Designing a helical minibinder against a Streptomyces DUF4145 protein

An arginine stands out on one helix of the target, a DUF4145 domain-containing protein from Streptomyces, with a largely nonpolar patch to one side and an isoleucine leading toward a polar loop on the other. The binder is a 63-residue design with two helices. All structures and binding effects here are computed, and none has been tested by experiment.

Target sequence: MVEARACFDAKLYTAAAVMVRRTLEGMCIEQGTQKKVLFQALQELRDIGKIEGRLFEWAQALRVLGNQGAHFSEESVRREDAADALSLAEALLNYIYVFTAKYEEFQKRRQASAN

Starting binder sequence: SEIERLKRVIEVNTNGFKDFYGFALKEYKKGEKKKAKLLLRIAIKFYKEAAKTVKLLEEEEAQ

Predicted starting complex, target first:
């Protein structure tokens, strides 16, 4: 996300959107998805319960925006869309990484105490 | 498998390199040298990660 924000601050909005998509691809790999195609990997995250409902819709919207940036001219992504993409991507990553880590630590402590 | 995970990492980082090298070249041709430097730095990060991961893959396959 640092690189995506750097692109946004430099007014490189298409590059920022593409970086968000690349960040989602990395996240899916780190979360253990098996599907190579980002659309299917995001479905996999939903199916195994790592994201749900609105968060899944956000992730798919970010994927589409990043793909759109790679497909059209460099001026295809507006500032407002790039700003929203950064905010949504940061929220999604915080949910997946912070929430999942805290829940796993809680479960490990409960498991150890129960035995 | 670890081999398949490493191959995915290589592919994603190679694609990131291609994207950001292309962005850097476009900005350079426009005369936007500061923007081109930023984008090239990002492309180099993707390249380095892909190269590192290729070495990890070779080690994994040699086992």
């Amino acid at each position: 996300m640092v690189e995506a924000r750097a692109c946004f601050d430099a007014k490189l909005y298409t590059a920022a959107a593409v970086m968000v998509r690349r960040t989602l691809e990395g996240m899916c790999i780190e979360q253990g998805t098996q599907k190579k195609v980002l659309f299917q990997a995001l479905q996999e995250l939903r199916d195994i319960g790592k994201i749900e409902g609105r968060l899944f819709e956000w992730a798919q919207a970010l994927r589409v925006l990043g793909n759109q940036g790679a497909h059209f001219s460099e001026e295809s992504v507006r500032r407002e869309d790039a700003a929203d993409a950064l905010s949504l991507a940061e929220a999604l990553l915080n949910y997946i990484y912070v929430f999942t880590a805290k829940y796993e630590e809680f479960q490990k402590r409960r498991q150890a105490s129960a035995n | 498998s670890e081999i398949e995970r490493l191959k995915r990492v290589i592919e994603v980082n190679t694609n990131g390199f291609k994207d950001f090298y292309g962005f850097a070249l476009k900005e350079y041709k426009k005369g936007e040298k500061k923007k081109a430097k930023l984008l090239l730095r990002i492309a180099i990060k993707f390249y380095k990660e892909a190269a590192k991961t290729v070495k990890l893959l070779e080690e994994e396959e040699a086992q």

In the starting model, the binder's first helix runs along the site, with Arg8 at the target's loop, Asp19 at the target's Arg22, and Phe20 and Phe23 on the nonpolar patch. The second helix adds contacts with the target's Glu3, Ala6, Leu12, Met19 and Arg22. Every replacement below is made in the binder, and each trial is compared with the working design, the best one up to that point.

The first trial combines Val9Thr with Leu38Phe, and predicted binding is much weaker. Val9 originally rests against the target's Ile29 and Leu38 against its Ala6, but the variant has no reliable placement. Added polarity at one position or added bulk at the other could be responsible. Neither replacement is kept.

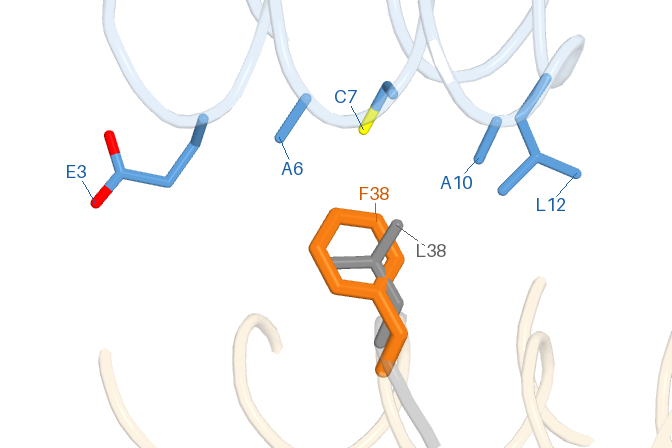
Leu38Phe near the target's Glu3, Ala6, Cys7, Ala10 and Leu12, with the old side chain gray, the new one orange and target residues blue. Only one of the repeated predictions is pictured each time, with dashes for its possible hydrogen bonds; the description keeps to bonds found in a majority of the models.

With Val12Asn, computed binding goes up. The valine lies against the target's Glu25 and Ile29; the asparagine still meets Ile29 and makes a hydrogen bond to the backbone of the target's Arg22. That bond plausibly outweighs the contacts lost nearby, between binder Arg8 and target Lys36 and between binder Val9 and target Ile29. Asn12 joins the working design.

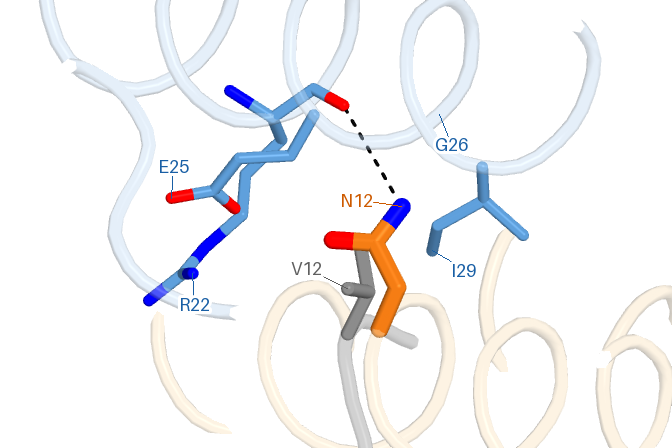
Val12Asn with the target's Arg22, Glu25, Gly26 and Ile29.

Ile42Phe leaves predicted binding about the same. The isoleucine contacts the target's Glu3, and the ring extends this to Ala6, Cys7 and Met19. The broader coverage brings no clear gain, for reasons the contacts do not reveal, and Ile42 stays.

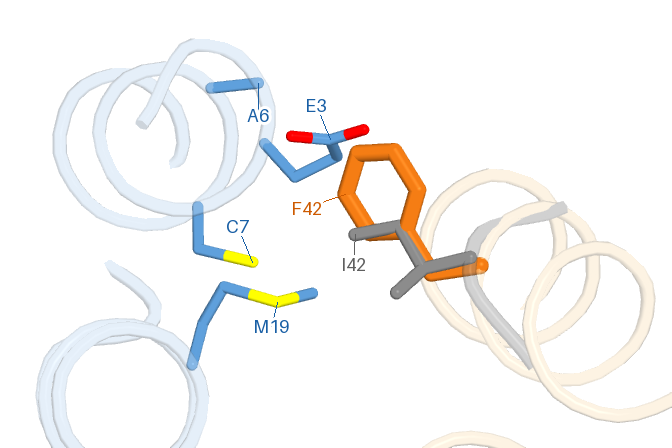
Ile42Phe with the target's Glu3, Ala6, Cys7 and Met19.

Next comes Asp19Gln, which is predicted to bind better. Contact with the target's Val18 persists, while the salt bridge to its Arg22 becomes a hydrogen bond. The binder's Asn12 also gains a further hydrogen bond to that arginine. A longer, neutral amide may fit more comfortably here, and it costs less to shield from water than a carboxylate. Gln19 is carried forward.

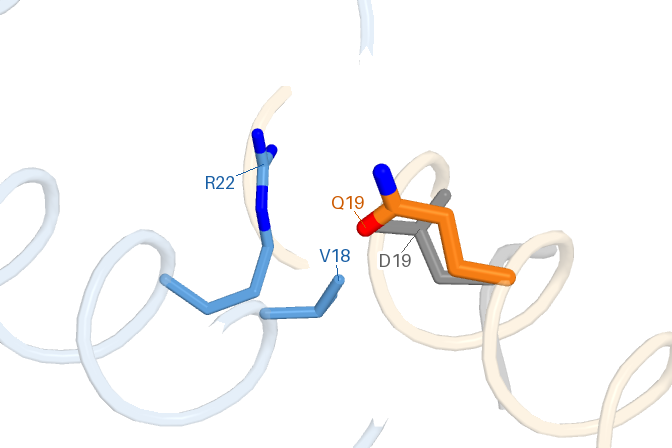
Asp19Gln with the target's Val18 and Arg22.

The modelled interaction gets much weaker with Leu39Val. Leucine in this second-helix position sits firmly against the target's Leu12, whereas valine only grazes Cys7, Leu12 and Ala15. Valine is nonpolar too, but apparently too short to fill the space, so the replacement is dropped.

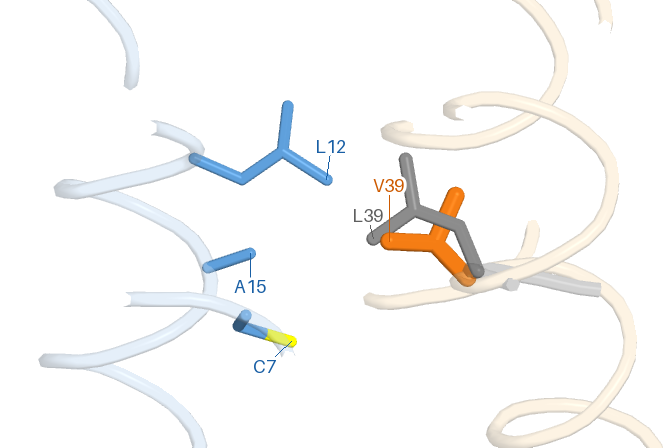
Leu39Val with the target's Cys7, Leu12 and Ala15.

At the same position, Leu39Lys ranks far lower. No dependable complex emerges to compare with the leucine's contact on target Leu12. Lysine has the length, but would probably bring a charge into nonpolar surroundings. Leu39 remains.

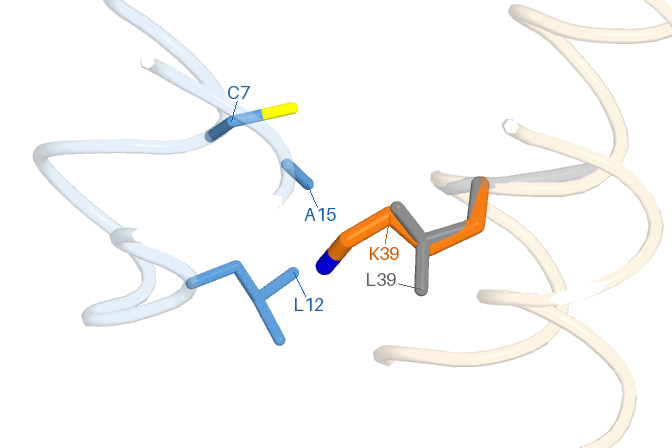
Leu39Lys, laid onto the earlier design's pose, with the target's Cys7, Leu12 and Ala15.

For Leu39Gln, computed binding drops sharply, and the binder's placement is again uncertain. Glutamine is uncharged and fairly close to leucine in size, yet its amide needs hydrogen-bond partners that the target's Leu12 side chain cannot offer. It is discarded, and the substitutes together suggest a need for both reach and nonpolar character.

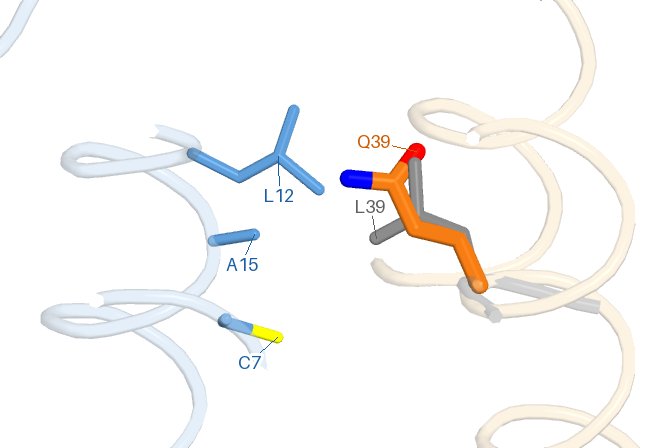
Leu39Gln, overlaid on the earlier design's pose, with the target's Cys7, Leu12 and Ala15.

A trial pairing Ile42Phe with Glu58Lys gives stronger predicted binding. The ring again spreads from the target's Glu3 onto Ala6, Cys7 and Met19, while position 58 has no lasting target contact as either residue. The charge reversal might act indirectly, or the ring might be more useful now that Gln19 is present. Neither replacement is tried alone on this background, so the credit cannot be divided. Both enter the working design.

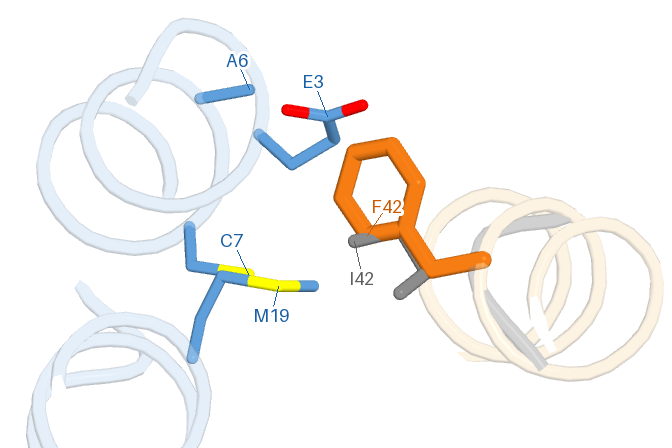
Ile42Phe with the target's Glu3, Ala6, Cys7 and Met19.

Phe20Trp is predicted to bind far worse. The phenylalanine nestles against the target's Ala15, Val18 and Met19, but with tryptophan the model finds no convincing arrangement. The larger double ring may not fit between the two proteins, and Phe20 is retained.

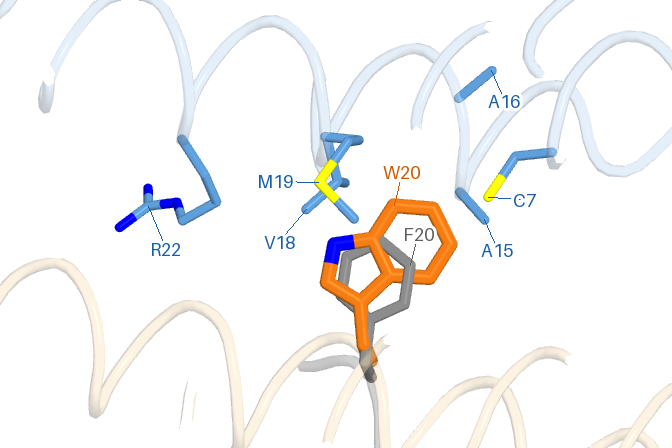
Phe20Trp, laid onto the earlier design's pose, with the target's Cys7, Ala15, Ala16, Val18, Met19 and Arg22.

Val9Ala makes little difference to computed binding. By now the valine only brushes the target's Ile29, and alanine does likewise, so there seems to be little to lose by shortening it. The working design keeps Val9.

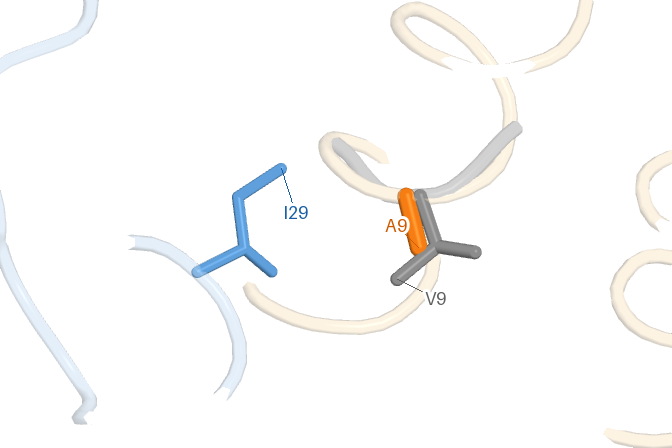
Val9Ala with the target's Ile29.

When Phe20Met and Lys45Val are made together, the modelled interaction gets much weaker. Methionine keeps the ring's contacts with the target's Ala15, Val18 and Met19, while valine gives up the lysine's salt bridge to target Glu3 and finds no steady partner. The missing bridge is the visible change, but a flexible methionine may also fill the patch less well than a flat ring. The cause remains open, and neither is adopted.

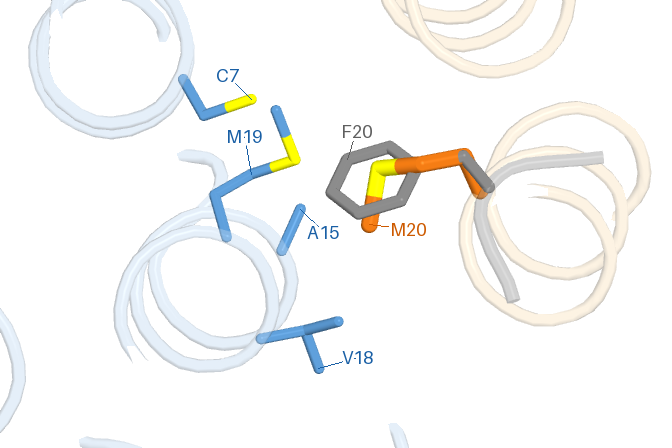
Phe20Met with the target's Cys7, Ala15, Val18 and Met19.

Phe42Asn sends computed binding far down. The ring covers the target's Glu3, Ala6, Cys7 and Met19, and the asparagine variant cannot be placed with confidence. Since isoleucine also serves here, the likely problem is a small polar group where nonpolar bulk is needed. Phe42 stays.

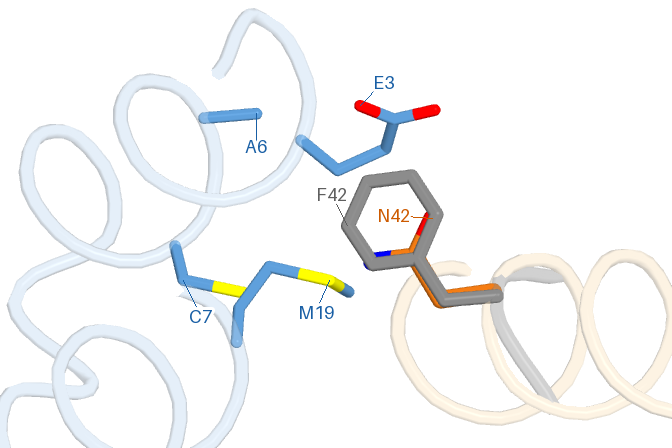
Phe42Asn, overlaid on the earlier design's pose, with the target's Glu3, Ala6, Cys7 and Met19.

The combination of Phe20Arg and Leu39Asn ranks much lower. Nonpolar side chains facing the target's Ala15, Val18, Met19 and Leu12 give way to charged and polar ones, and no trustworthy complex results. This agrees with the earlier trials at both positions, though either replacement might suffice. Both are set aside.

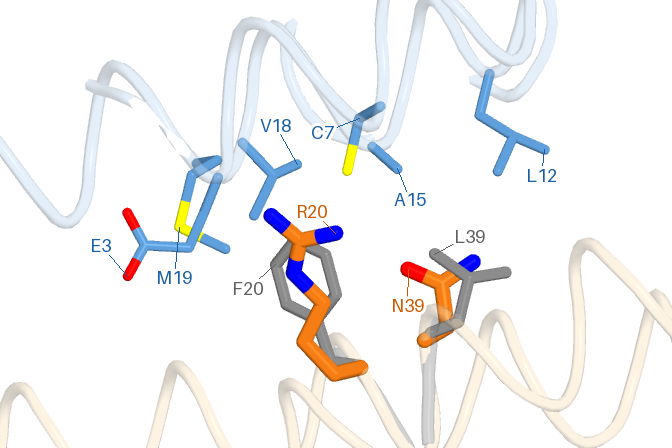
Phe20Arg and Leu39Asn, laid onto the earlier design's pose, with the target's Glu3, Cys7, Leu12, Ala15, Val18 and Met19.

With Arg5Val, predicted binding is essentially unchanged. Old and new side chains alike only skim the target's Ile29, which suggests that this position lies at the fringe of the interface. Arg5 is left in place.

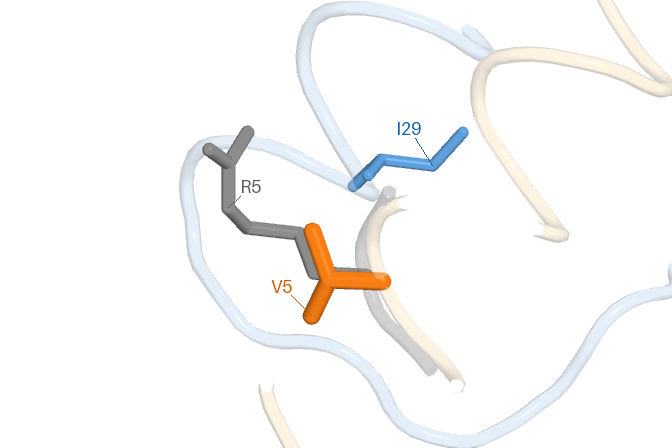
Arg5Val with the target's Ile29.

Gln19Asp restores the starting residue, and the design is predicted to bind worse. The hydrogen bond to the target's Arg22 reverts to a salt bridge, with the Val18 contact preserved. The comparison now favors glutamine on two backgrounds, a reminder that opposite charges do not guarantee the better pairing. Gln19 is kept.

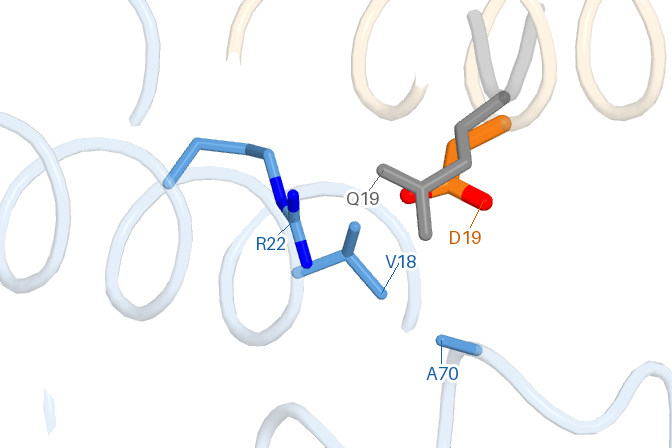
Gln19Asp with the target's Val18, Arg22 and Ala70.

Predicted binding is far weaker with Arg8Leu. The arginine lies along the target's Ile29 and forms hydrogen bonds to its Thr33 and to the backbone at Thr33 and Lys35. Leucine touches the target's Ile29 and Gln34, but its side chain cannot make those bonds, which probably explains the loss. A new contact between binder Phe23 and target Phe72 does not compensate, and Arg8 stays.

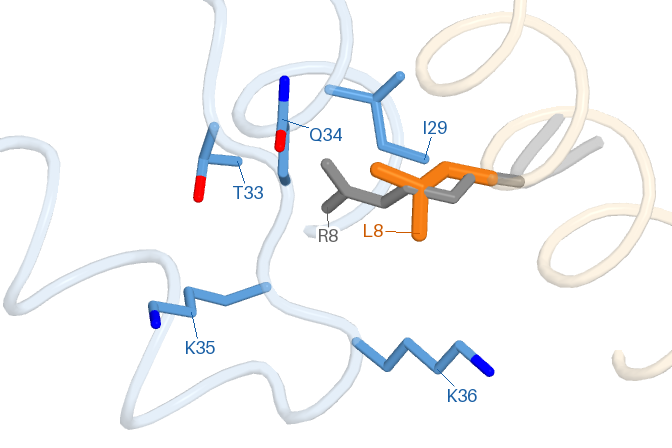
Arg8Leu with the target's Ile29, Thr33, Gln34, Lys35 and Lys36.

Phe23Leu ranks about level with the working design. The ring spans the target's Thr14, Ala15 and Val18, while leucine holds only Ala15. The extra coverage therefore seems to add little, although with no gain from leucine, Phe23 remains.

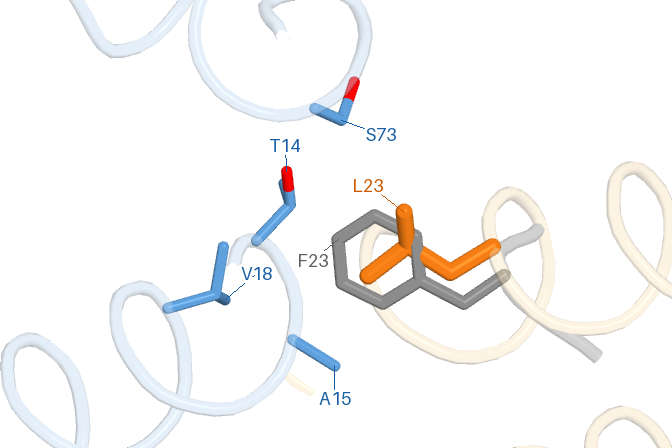
Phe23Leu with the target's Thr14, Ala15, Val18 and Ser73.

Arg8Gly makes the modelled interaction much weaker. The hydrogen bonds to the target's loop disappear and glycine scarcely reaches its Ile29, although binder Asn12 picks up contact there. Glycine may also loosen the helix, but the result with leucine points to the lost bonds as the shared cause. The replacement is rejected.

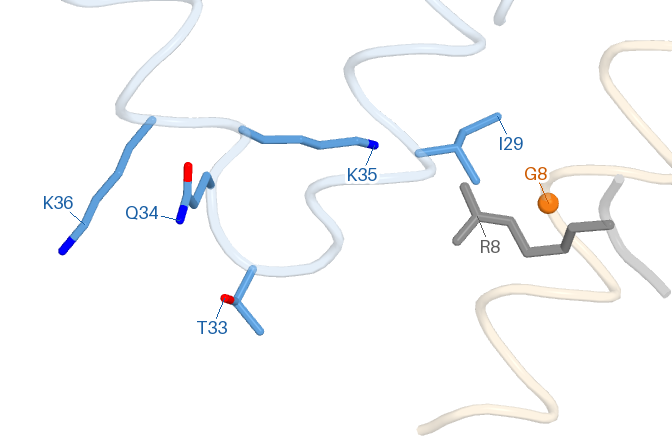
Arg8Gly with the target's Ile29, Thr33, Gln34, Lys35 and Lys36.

The best design overall carries Val12Asn, Asp19Gln, Ile42Phe and Glu58Lys. Its predicted binding is far stronger than that of the starting design, and its interface is modelled with confidence.

Final binder sequence: SEIERLKRVIENNTNGFKQFYGFALKEYKKGEKKKAKLLLRFAIKFYKEAAKTVKLLKEEEAQ

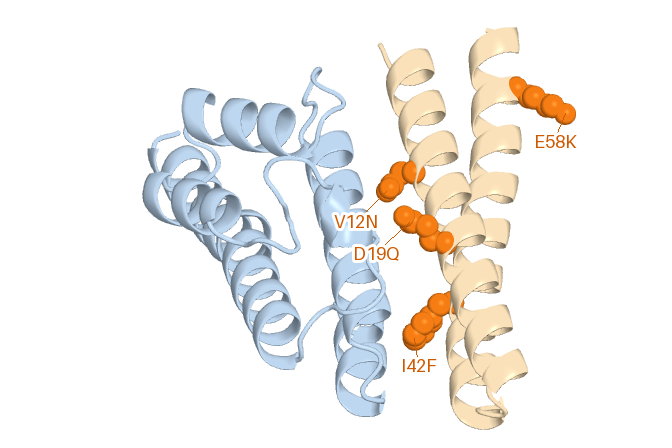
The final complex, with the target pale blue, the binder pale orange and the side chains that differ from the start as orange spheres.

For this target, the predictions favor a well-fitted nonpolar core in the binder: phenylalanine at 20 against the target's Ala15, Val18 and Met19, leucine at 39 against its Leu12, and phenylalanine or isoleucine at 42 near its Glu3. Beside that core they favor the neutral amides of binder Asn12 and Gln19 at the target's Arg22, and arginine at 8 bonding to the loop at target Thr33 and Lys35. The final model also has salt bridges from binder Glu4 to target Lys36 and from binder Lys45 to target Glu3, and binder Phe46 on the target's Met19 and Arg22, though their individual worth is untested. Binder positions 5, 9 and 23 tolerate the smaller nonpolar residues tried. The models argue against polar or charged side chains in the core, a shorter residue at 39, tryptophan at 20, aspartate at 19, and giving up the hydrogen bonds of the binder's Arg8.